# A three-helix minibinder against a Streptomyces anti-sigma factor antagonist

A leucine stands on one helix of the target, an anti-sigma factor antagonist from Streptomyces, with side chains from two of the binder's helices gathered around it. The binder is a minibinder of 83 residues. Every structure and outcome here comes from computation, and no binding has been measured.

Target sequence: MTDVPATLHLTVHHPRPGLAIATVAGDMDTRTADTLRREASGIIEQGCPHLVLDLAQVGFCDSAGLSALIGLWHATQALGGALGLADVPDRLMRMLVLTGVDAVLPVHANAAEALTTMTHGPSTSTAAHGSITHPSAGDGSGEPTGV

Starting binder: PLTPRERNIAVWASPDYKSPVYKDALREAMRLLDEFLDAVESDPGLPEAEAERLEREFLEAHRRAQIEFLRRIREYRRRRRRQ

The two are predicted to dock like this:
């Protein structure tokens, strides 16, 4: 009888510079959360601050798995990147909604959609927009309108 | 200022405003989340009223953790600004 220890496995693909897609297979729980955190953090720190986790092959997930995802999100933020989830299992989706974490962990139907959104979102041509404090104003010289 | 939803996520993702009271509150909320979901997924005969009770216990614990987190953040920021 095969006794598969609580294992979790990541298969990583790099479709673009600075972005990785990791397919997660297994359970995301107390016994595997450390492995998930270590391996995914390694990807982020090796030059891929943008990470997609494809969860189509994840079976079970508990709050330890959720905590690991939140930690990974924080790690991507620290490097100016982002974390996206794809093919999220029902249980994890309920956890995300119940905790409000879905406000910061975008969920996509599949990894291809996550990749598209994370590299090109809706195309507003001027992404550099917000840096600024514009001069705009003045900054302010914002006329009545800006201030 | 944080929106209510952003405050929810801050409870789970914060850097360290650690106190034993906050850590205990968060641990309890996590335990109740697992308990609620385990019950609804493993028992097809679970009465709806019982499922609602378990969900409510989680939501209450989550709110307690949120309150402790916000209290600690307010104290921390006050000291840093020396107001």
């Amino acid at each position: 009888m095969t006794d598969v220890p609580a294992t979790l496995h990541l298969t990583v693909h790099h479709p673009r510079p600075g972005l990785a897609i990791a397919t997660v297979a297994g359970d995301m729980d107390t016994r595997t959360a450390d492995t998930l955190r270590r391996e995914a953090s390694g990807i982020i720190e090796q030059g891929c601050p943008h990470l997609v986790l494809d969860l189509a092959q994840v079976g079970f997930c508990d709050s330890a798995g959720l905590s690991a995802l939140i930690g990974l999100w924080h790690a991507t933020q620290a490097l100016g990147g982002a974390l996206g989830l794809a093919d999220v299992p029902d249980r994890l989706m309920r956890m995300l909604v119940l905790t409000g974490v879905d406000a910061v962990l975008p969920v996509h139907a599949n990894a291809a959609e996550a990749l598209t959104t994370m590299t090109h979102g809706p195309s507003t041509s001027t992404a550099a927009h917000g840096s600024i404090t514009h001069p705009s104003a003045g900054d302010g010289s914002g006329e009545p309108t800006g201030v | 200022p944080l929106t209510p939803r952003e405050r929810n996520i801050a409870v789970w993702a914060s850097p360290d405003y650690k106190s034993p009271v906050y850590k205990d509150a968060l641990r309890e909320a996590m335990r109740l989340l697992d308990e609620f979901l385990d019950a609804v997924e493993s028992d097809p005969g679970l009465p709806e009223a019982e499922a609602e009770r378990l969900e409510r216990e989680f939501l209450e614990a989550h709110r307690r953790a949120q309150i402790e987190f916000l209290r600690r953040i307010r104290e921390y920021r006050r000291r840093r600004r020396r107001q």

That leucine is the target's L98, initially contacted by the binder's L33, F36 and F58. Binder helix 2 also reaches the target's S63, R91, R94 and M95, while helix 1 covers its I70, W73 and V101. Each variant makes substitutions in the working design, the best binder so far, and is compared with it.

## Helices 1 and 2 across the site

The first variant combines W12H and D34W. The binder's W12 lies against the target's I70, T99 and V101 and hydrogen-bonds to the T99 backbone. D34 hydrogen-bonds to the side chain and backbone of the target's S63, close to the like charge of the target's D62. The calculation strongly disfavors the pair. No reliable binding pose emerges, and either change could be responsible.

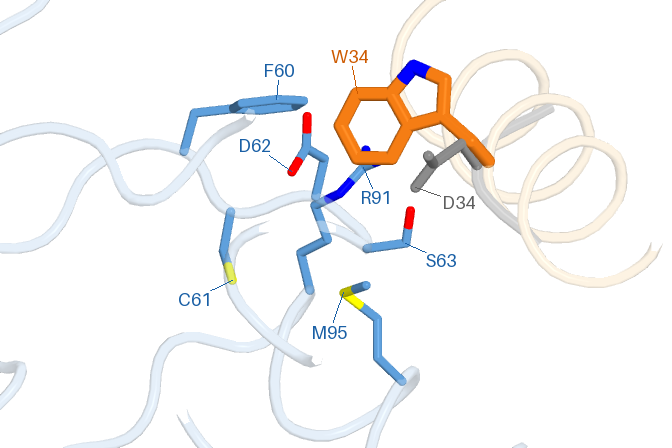
D34W overlaid on the earlier pose near the target's D62, S63 and M95, with the old side chain gray, the new one orange and target residues blue. Here and below, any dashes link polar atoms that lie close in one sampled model; only those that persist from model to model count as bonds in the text.

Next come I9R, replacing an isoleucine that rests on the target's V101 and V104, and L37F, replacing a leucine against its R91, R94 and M95. The modelled interface improves greatly, and this becomes the working design. F37 keeps the leucine's partners and adds the target's L98, whereas R9 only grazes its A103 and V104.

The binder also shifts. Its N8 meets the target's G100, its H62 hydrogen-bonds to the T99 backbone, and its W12 trades packing against T99 for V104 while keeping the hydrogen bond. A phenyl ring plausibly suits the nonpolar surface of methionine, leucine and arginine stems, but neither substitution can be credited alone.

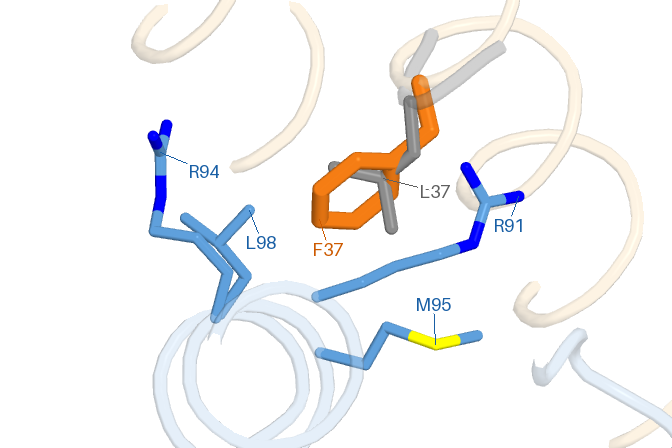
L37F beside the target's R91, R94, M95 and L98.

Y22M replaces a tyrosine that brushes the target's I70, and D34K reverses the charge of the aspartate bonded to its S63. Together they are heavily disfavored, and the model cannot place the binder with confidence. Lysine cannot accept hydrogen bonds as aspartate does, though the lost ring may also matter.

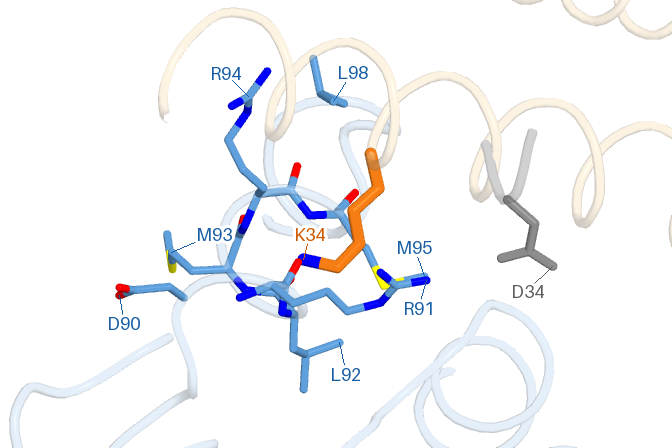
D34K overlaid on the earlier pose, with the target's R91, R94 and M95.

## Around the target's L98 and T99

D38N neutralizes an aspartate now only marginally in touch with the target's R91, while F58I removes a ring lying against its L98. The modelled interface deteriorates sharply, leaving no dependable pose. Poorer coverage of L98 is a possible cause, but the two effects cannot be separated.

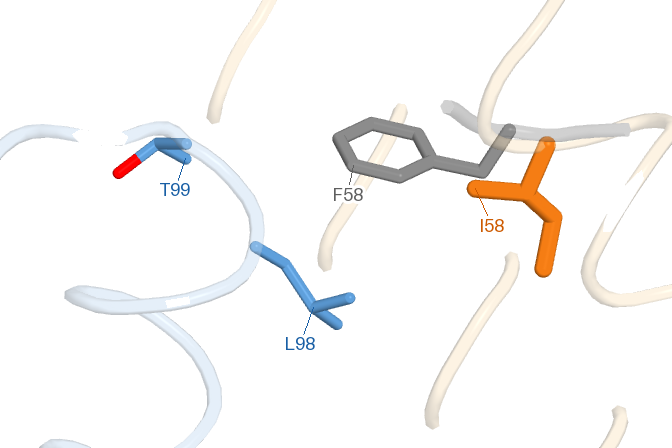
F58I overlaid on the earlier pose beside the target's L98 and T99.

F58Y alone adds a hydroxyl to that same ring. The calculation is essentially indifferent, and F58 stays. Y58 contacts the target's L98 and T99, and the binder's E41 gains a salt bridge to the target's R94, but the binder's H62 loses its hydrogen bond. These changes may roughly cancel.

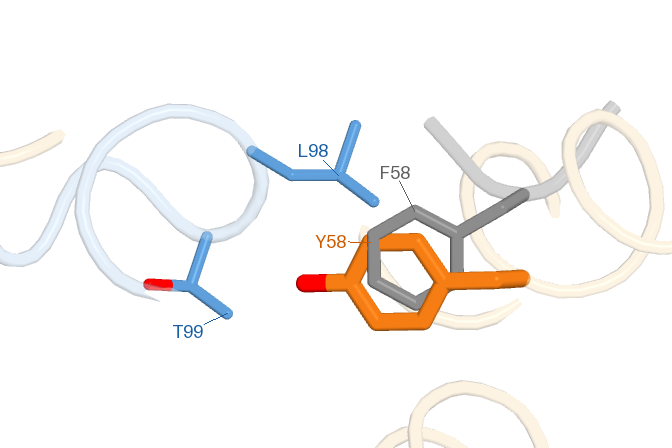
F58Y next to the target's L98 and T99.

W12M replaces the indole that sits on the target's I70, V101 and V104 and hydrogen-bonds to its T99 backbone. This variant is strongly disfavored. Methionine keeps those hydrophobic partners and a main-chain hydrogen bond to the target's H74, and even adds W73, but it cannot donate the bond to T99. The pose shifts: the binder's N8 gains a hydrogen bond to the target's G100 backbone, while the binder's A13, L33 and H62 each lose an interaction. Hydrophobicity alone seems insufficient here; the indole's shape and NH group probably both count.

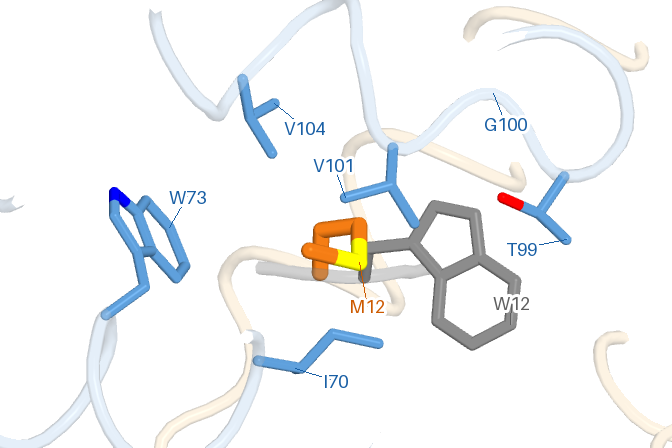
W12M among the target's I70, W73, T99, V101 and V104.

F37Y adds a hydroxyl to the ring spanning the target's R91, R94, M95 and L98, and H62N replaces the histidine that touches and hydrogen-bonds to its T99. A large deterioration of the modelled interface follows. Y37 retains only R91, N62 bonds to the target's L98 backbone instead, and the binder's F36 comes away from L98. The hydroxyl may fit poorly on this nonpolar patch, although H62N could share the blame.

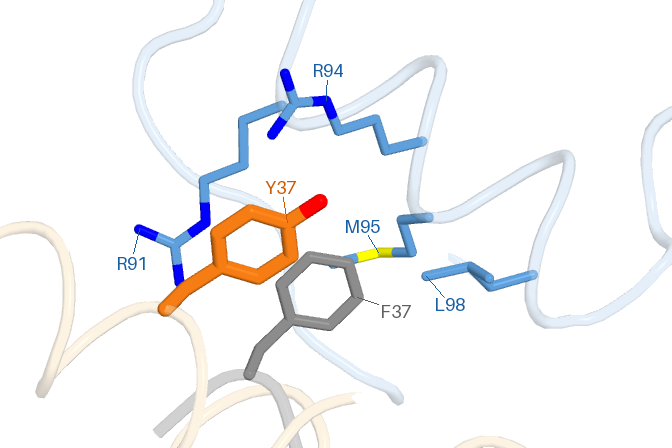
F37Y with the target's R91, R94, M95 and L98.

## The target's S63 and the flanks of helices 2 and 3

D34Q by itself exchanges the aspartate bonded to the target's S63 for a longer, neutral amide. The calculation weighs heavily against it and finds no trustworthy pose. Glutamine can form hydrogen bonds, so the position appears to need aspartate's particular reach, its charge, or both.

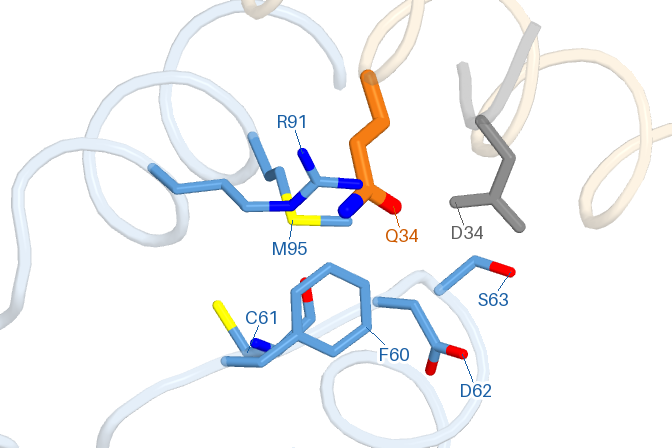
D34Q overlaid on the earlier pose near the target's D62 and S63.

M30W enlarges a methionine resting on the target's S63, and E55M replaces a glutamate lying against its L98. The pair is strongly disfavored, with the binder's placement left uncertain. A rigid indole might crowd the surface around S63, but that effect is not isolated.

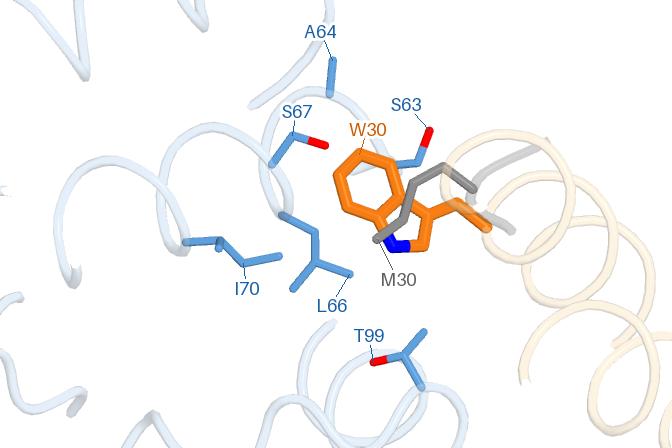
M30W overlaid on the earlier pose by the target's S63, L66, S67 and I70.

L26Q alters a leucine with no lasting target contact, while L59F enlarges one that touches the target's L98. The modelled interface deteriorates markedly. In a shifted pose, Q26 skims the target's W73 and V104, F59 sits on its T99 instead of L98, and the binder's E55 also leaves L98. The larger ring may displace helix 3, or the glutamine may disturb the binder's own packing.

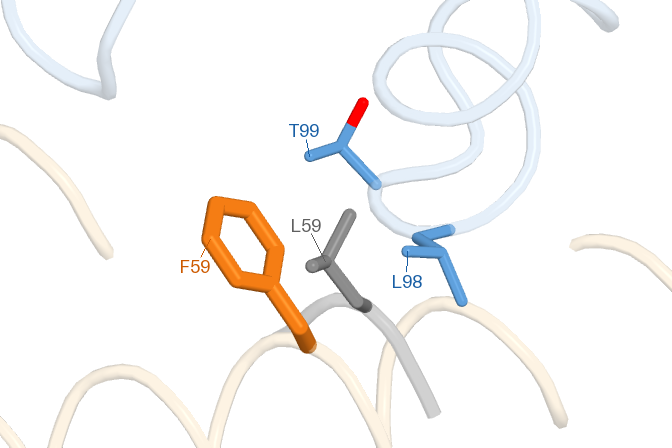
L59F beside the target's L98 and T99, with the old binder overlaid on the new pose.

D34G removes the side chain that hydrogen-bonds to the target's S63. It is disfavored by a wide margin, and no credible pose remains. Glycine cannot crowd anything, so excess bulk is unlikely to be the whole explanation at this position.

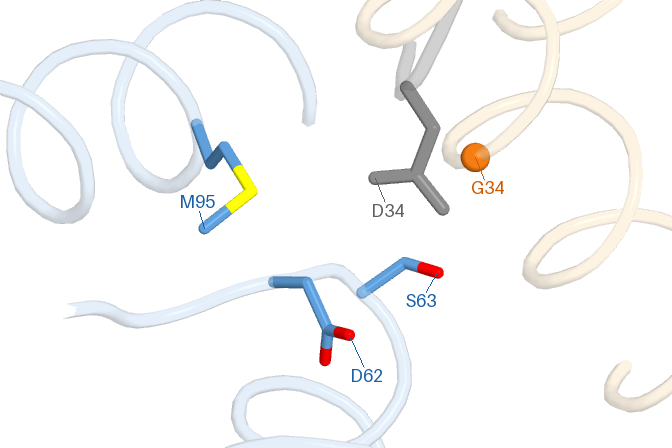
D34G near the target's D62, S63 and M95.

L26E puts a charge in place of the leucine that has no steady target partner. The modelled interface is about as good as before, and L26 is kept. E26 likewise makes no lasting contact; the binder's F36 gains the target's R94 as the binder's L33 loses L98. This tolerance suggests, without proving, that L59F was the costlier half of the earlier pair.

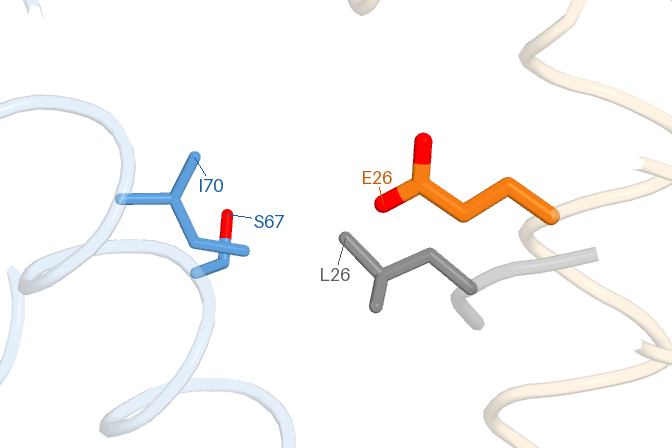
L26E with the target's S67 and I70.

## Binder positions 12 and 34 and their surroundings

W12V shrinks the tryptophan on the target's I70, V101 and V104, and Q66P replaces a binder glutamine in faint contact with the target's T99. The calculation strongly disfavors the combination and settles on no pose. Valine lacks the indole's reach and NH, and proline may break helix 3; either could suffice.

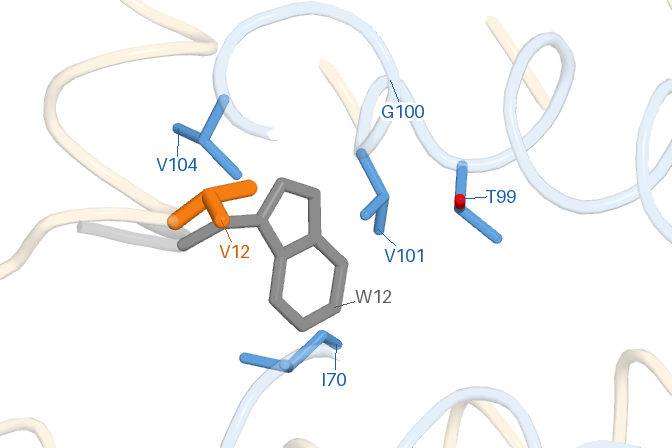
W12V overlaid on the earlier pose among the target's I70, T99, V101 and V104.

D34S offers the target's S63 a small hydroxyl in place of the carboxylate. The modelled interface deteriorates severely, with no reliable placement of the binder. A short polar side chain is apparently not enough to stand in for aspartate.

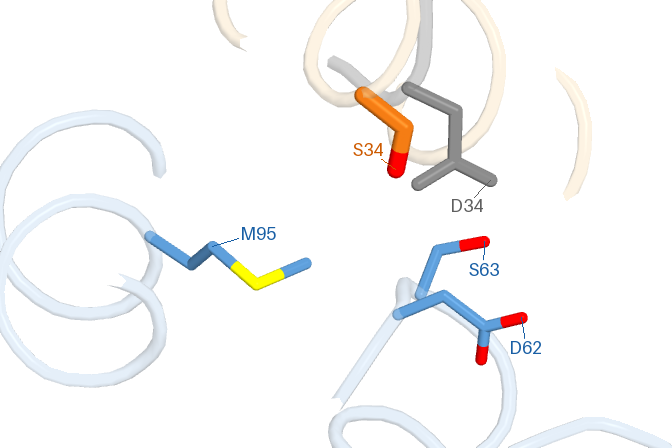
D34S overlaid on the earlier pose near the target's D62, S63 and M95.

R9K keeps the positive charge of a residue lightly touching the target's A103 and V104, while W12A removes the indole from its I70, V101 and V104. This pair is heavily disfavored too, and its pose is unresolved. Given the result for W12M, the missing tryptophan is the likelier cause.

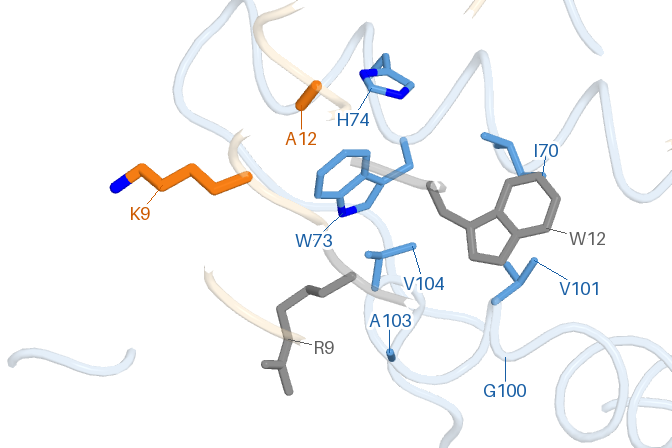
W12A and R9K overlaid on the earlier pose by the target's I70, V101, A103 and V104.

D34Y sets a phenol where aspartate bonds to the target's S63. The calculation again comes down strongly against the change, yielding no convincing pose. Large, small, polar and positive replacements have all fared poorly, which suggests a specific fit between the carboxylate and S63 despite the target's nearby D62.

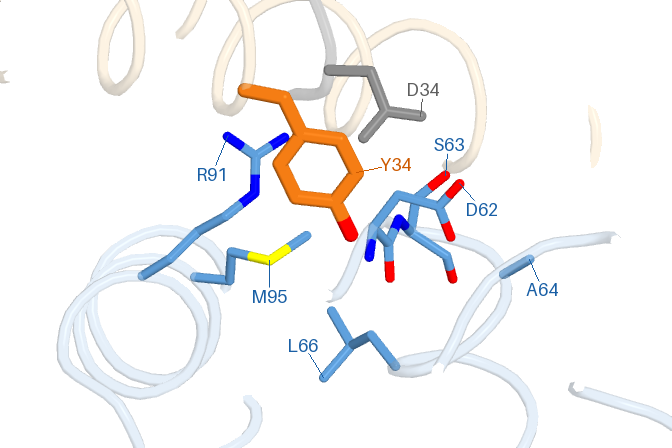
D34Y overlaid on the earlier pose near the target's D62, S63, L66 and M95.

## The rim of the interface

A13G removes a methyl group that presses on the target's W73. The modelled interface improves, and the substitution joins the working design. G13 makes only light contact with the target's W73, H74 and V104, and the binder's L33 loses L98. Glycine usually destabilizes a helix, but here it may let helix 1 settle more comfortably; the contacts alone do not explain the gain.

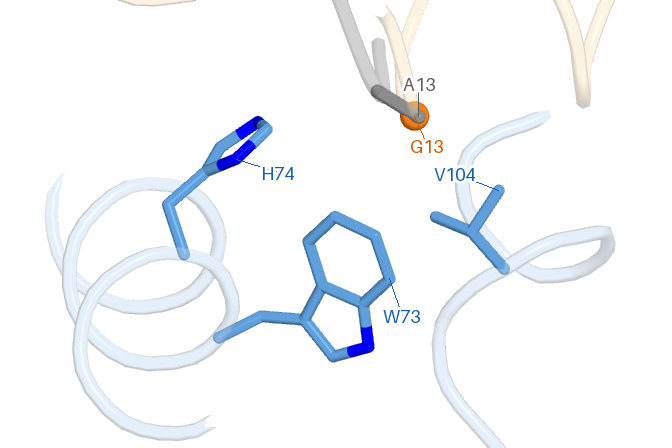
A13G facing the target's W73, H74 and V104.

D38R reverses the charge of an aspartate that by now has no steady target contact. The calculation favors it, and it is carried forward. R38 has no steady partner either, though the binder's L33 regains the target's L98. Any benefit is presumably indirect, perhaps through arginine's greater preference for helices.

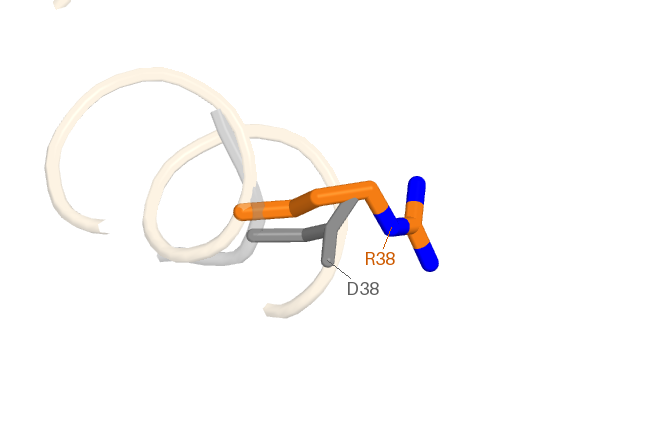
D38R, with no target residue close enough to be drawn.

T3S trims a loop threonine that makes no lasting contact with the target. The modelled interface is effectively unchanged, so T3 remains. Serine also stays clear of the target, consistent with a position outside the site.

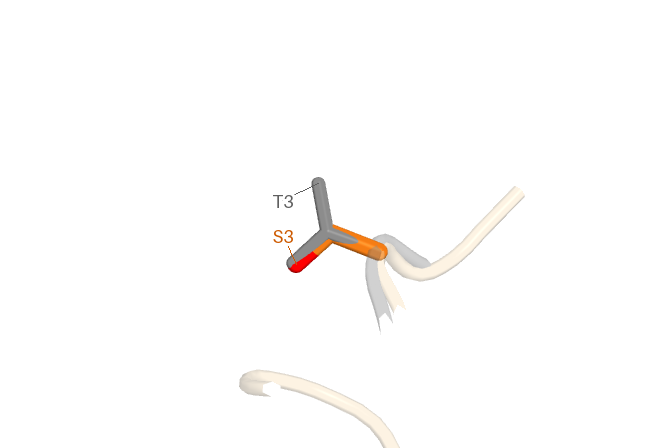
T3S, with no target residue near enough to show.

## What the target wants from a binder

The best design carries I9R, A13G, L37F and D38R. The calculation greatly favors it over the start and models its interface with confidence.

Final binder: PLTPRERNRAVWGSPDYKSPVYKDALREAMRLLDEFFRAVESDPGLPEAEAERLEREFLEAHRRAQIEFLRRIREYRRRRRRQ

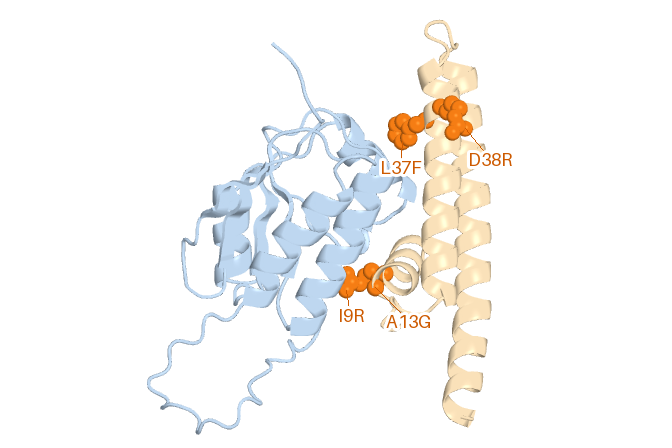
The whole final complex, with the target pale blue, the binder pale orange and side chains that differ from the start as orange spheres.

The predictions favor two anchors above all. Tryptophan at binder position 12 covers the target's I70, V101 and V104 while hydrogen-bonding to its T99 backbone. Aspartate at binder position 34 hydrogen-bonds to the target's S63. Every variant that replaces either is strongly disfavored.

Between the anchors, the predictions favor a largely nonpolar collar around the target's L98, formed by the binder's L33, F36, F37, F58 and L59, with E55 alongside. Position 58 accepts either phenylalanine or tyrosine. The binder's M30 covers the target's S63, L66 and S67, its H62 bonds to the T99 backbone, and its E41 pairs with the target's R91. F37 and R9, which ends up hydrogen-bonded to the target's A103 backbone, are supported only as a pair.

At the rim, the calculation prefers glycine to alanine at binder position 13 and arginine to aspartate at 38, and it tolerates the single changes tried at 3 and 26. It argues most clearly against replacing either anchor. More tentatively, since the evidence comes from paired substitutions, it warns against larger rings at 30 and 59, tyrosine at 37, a nonaromatic residue at 58 and proline within helix 3.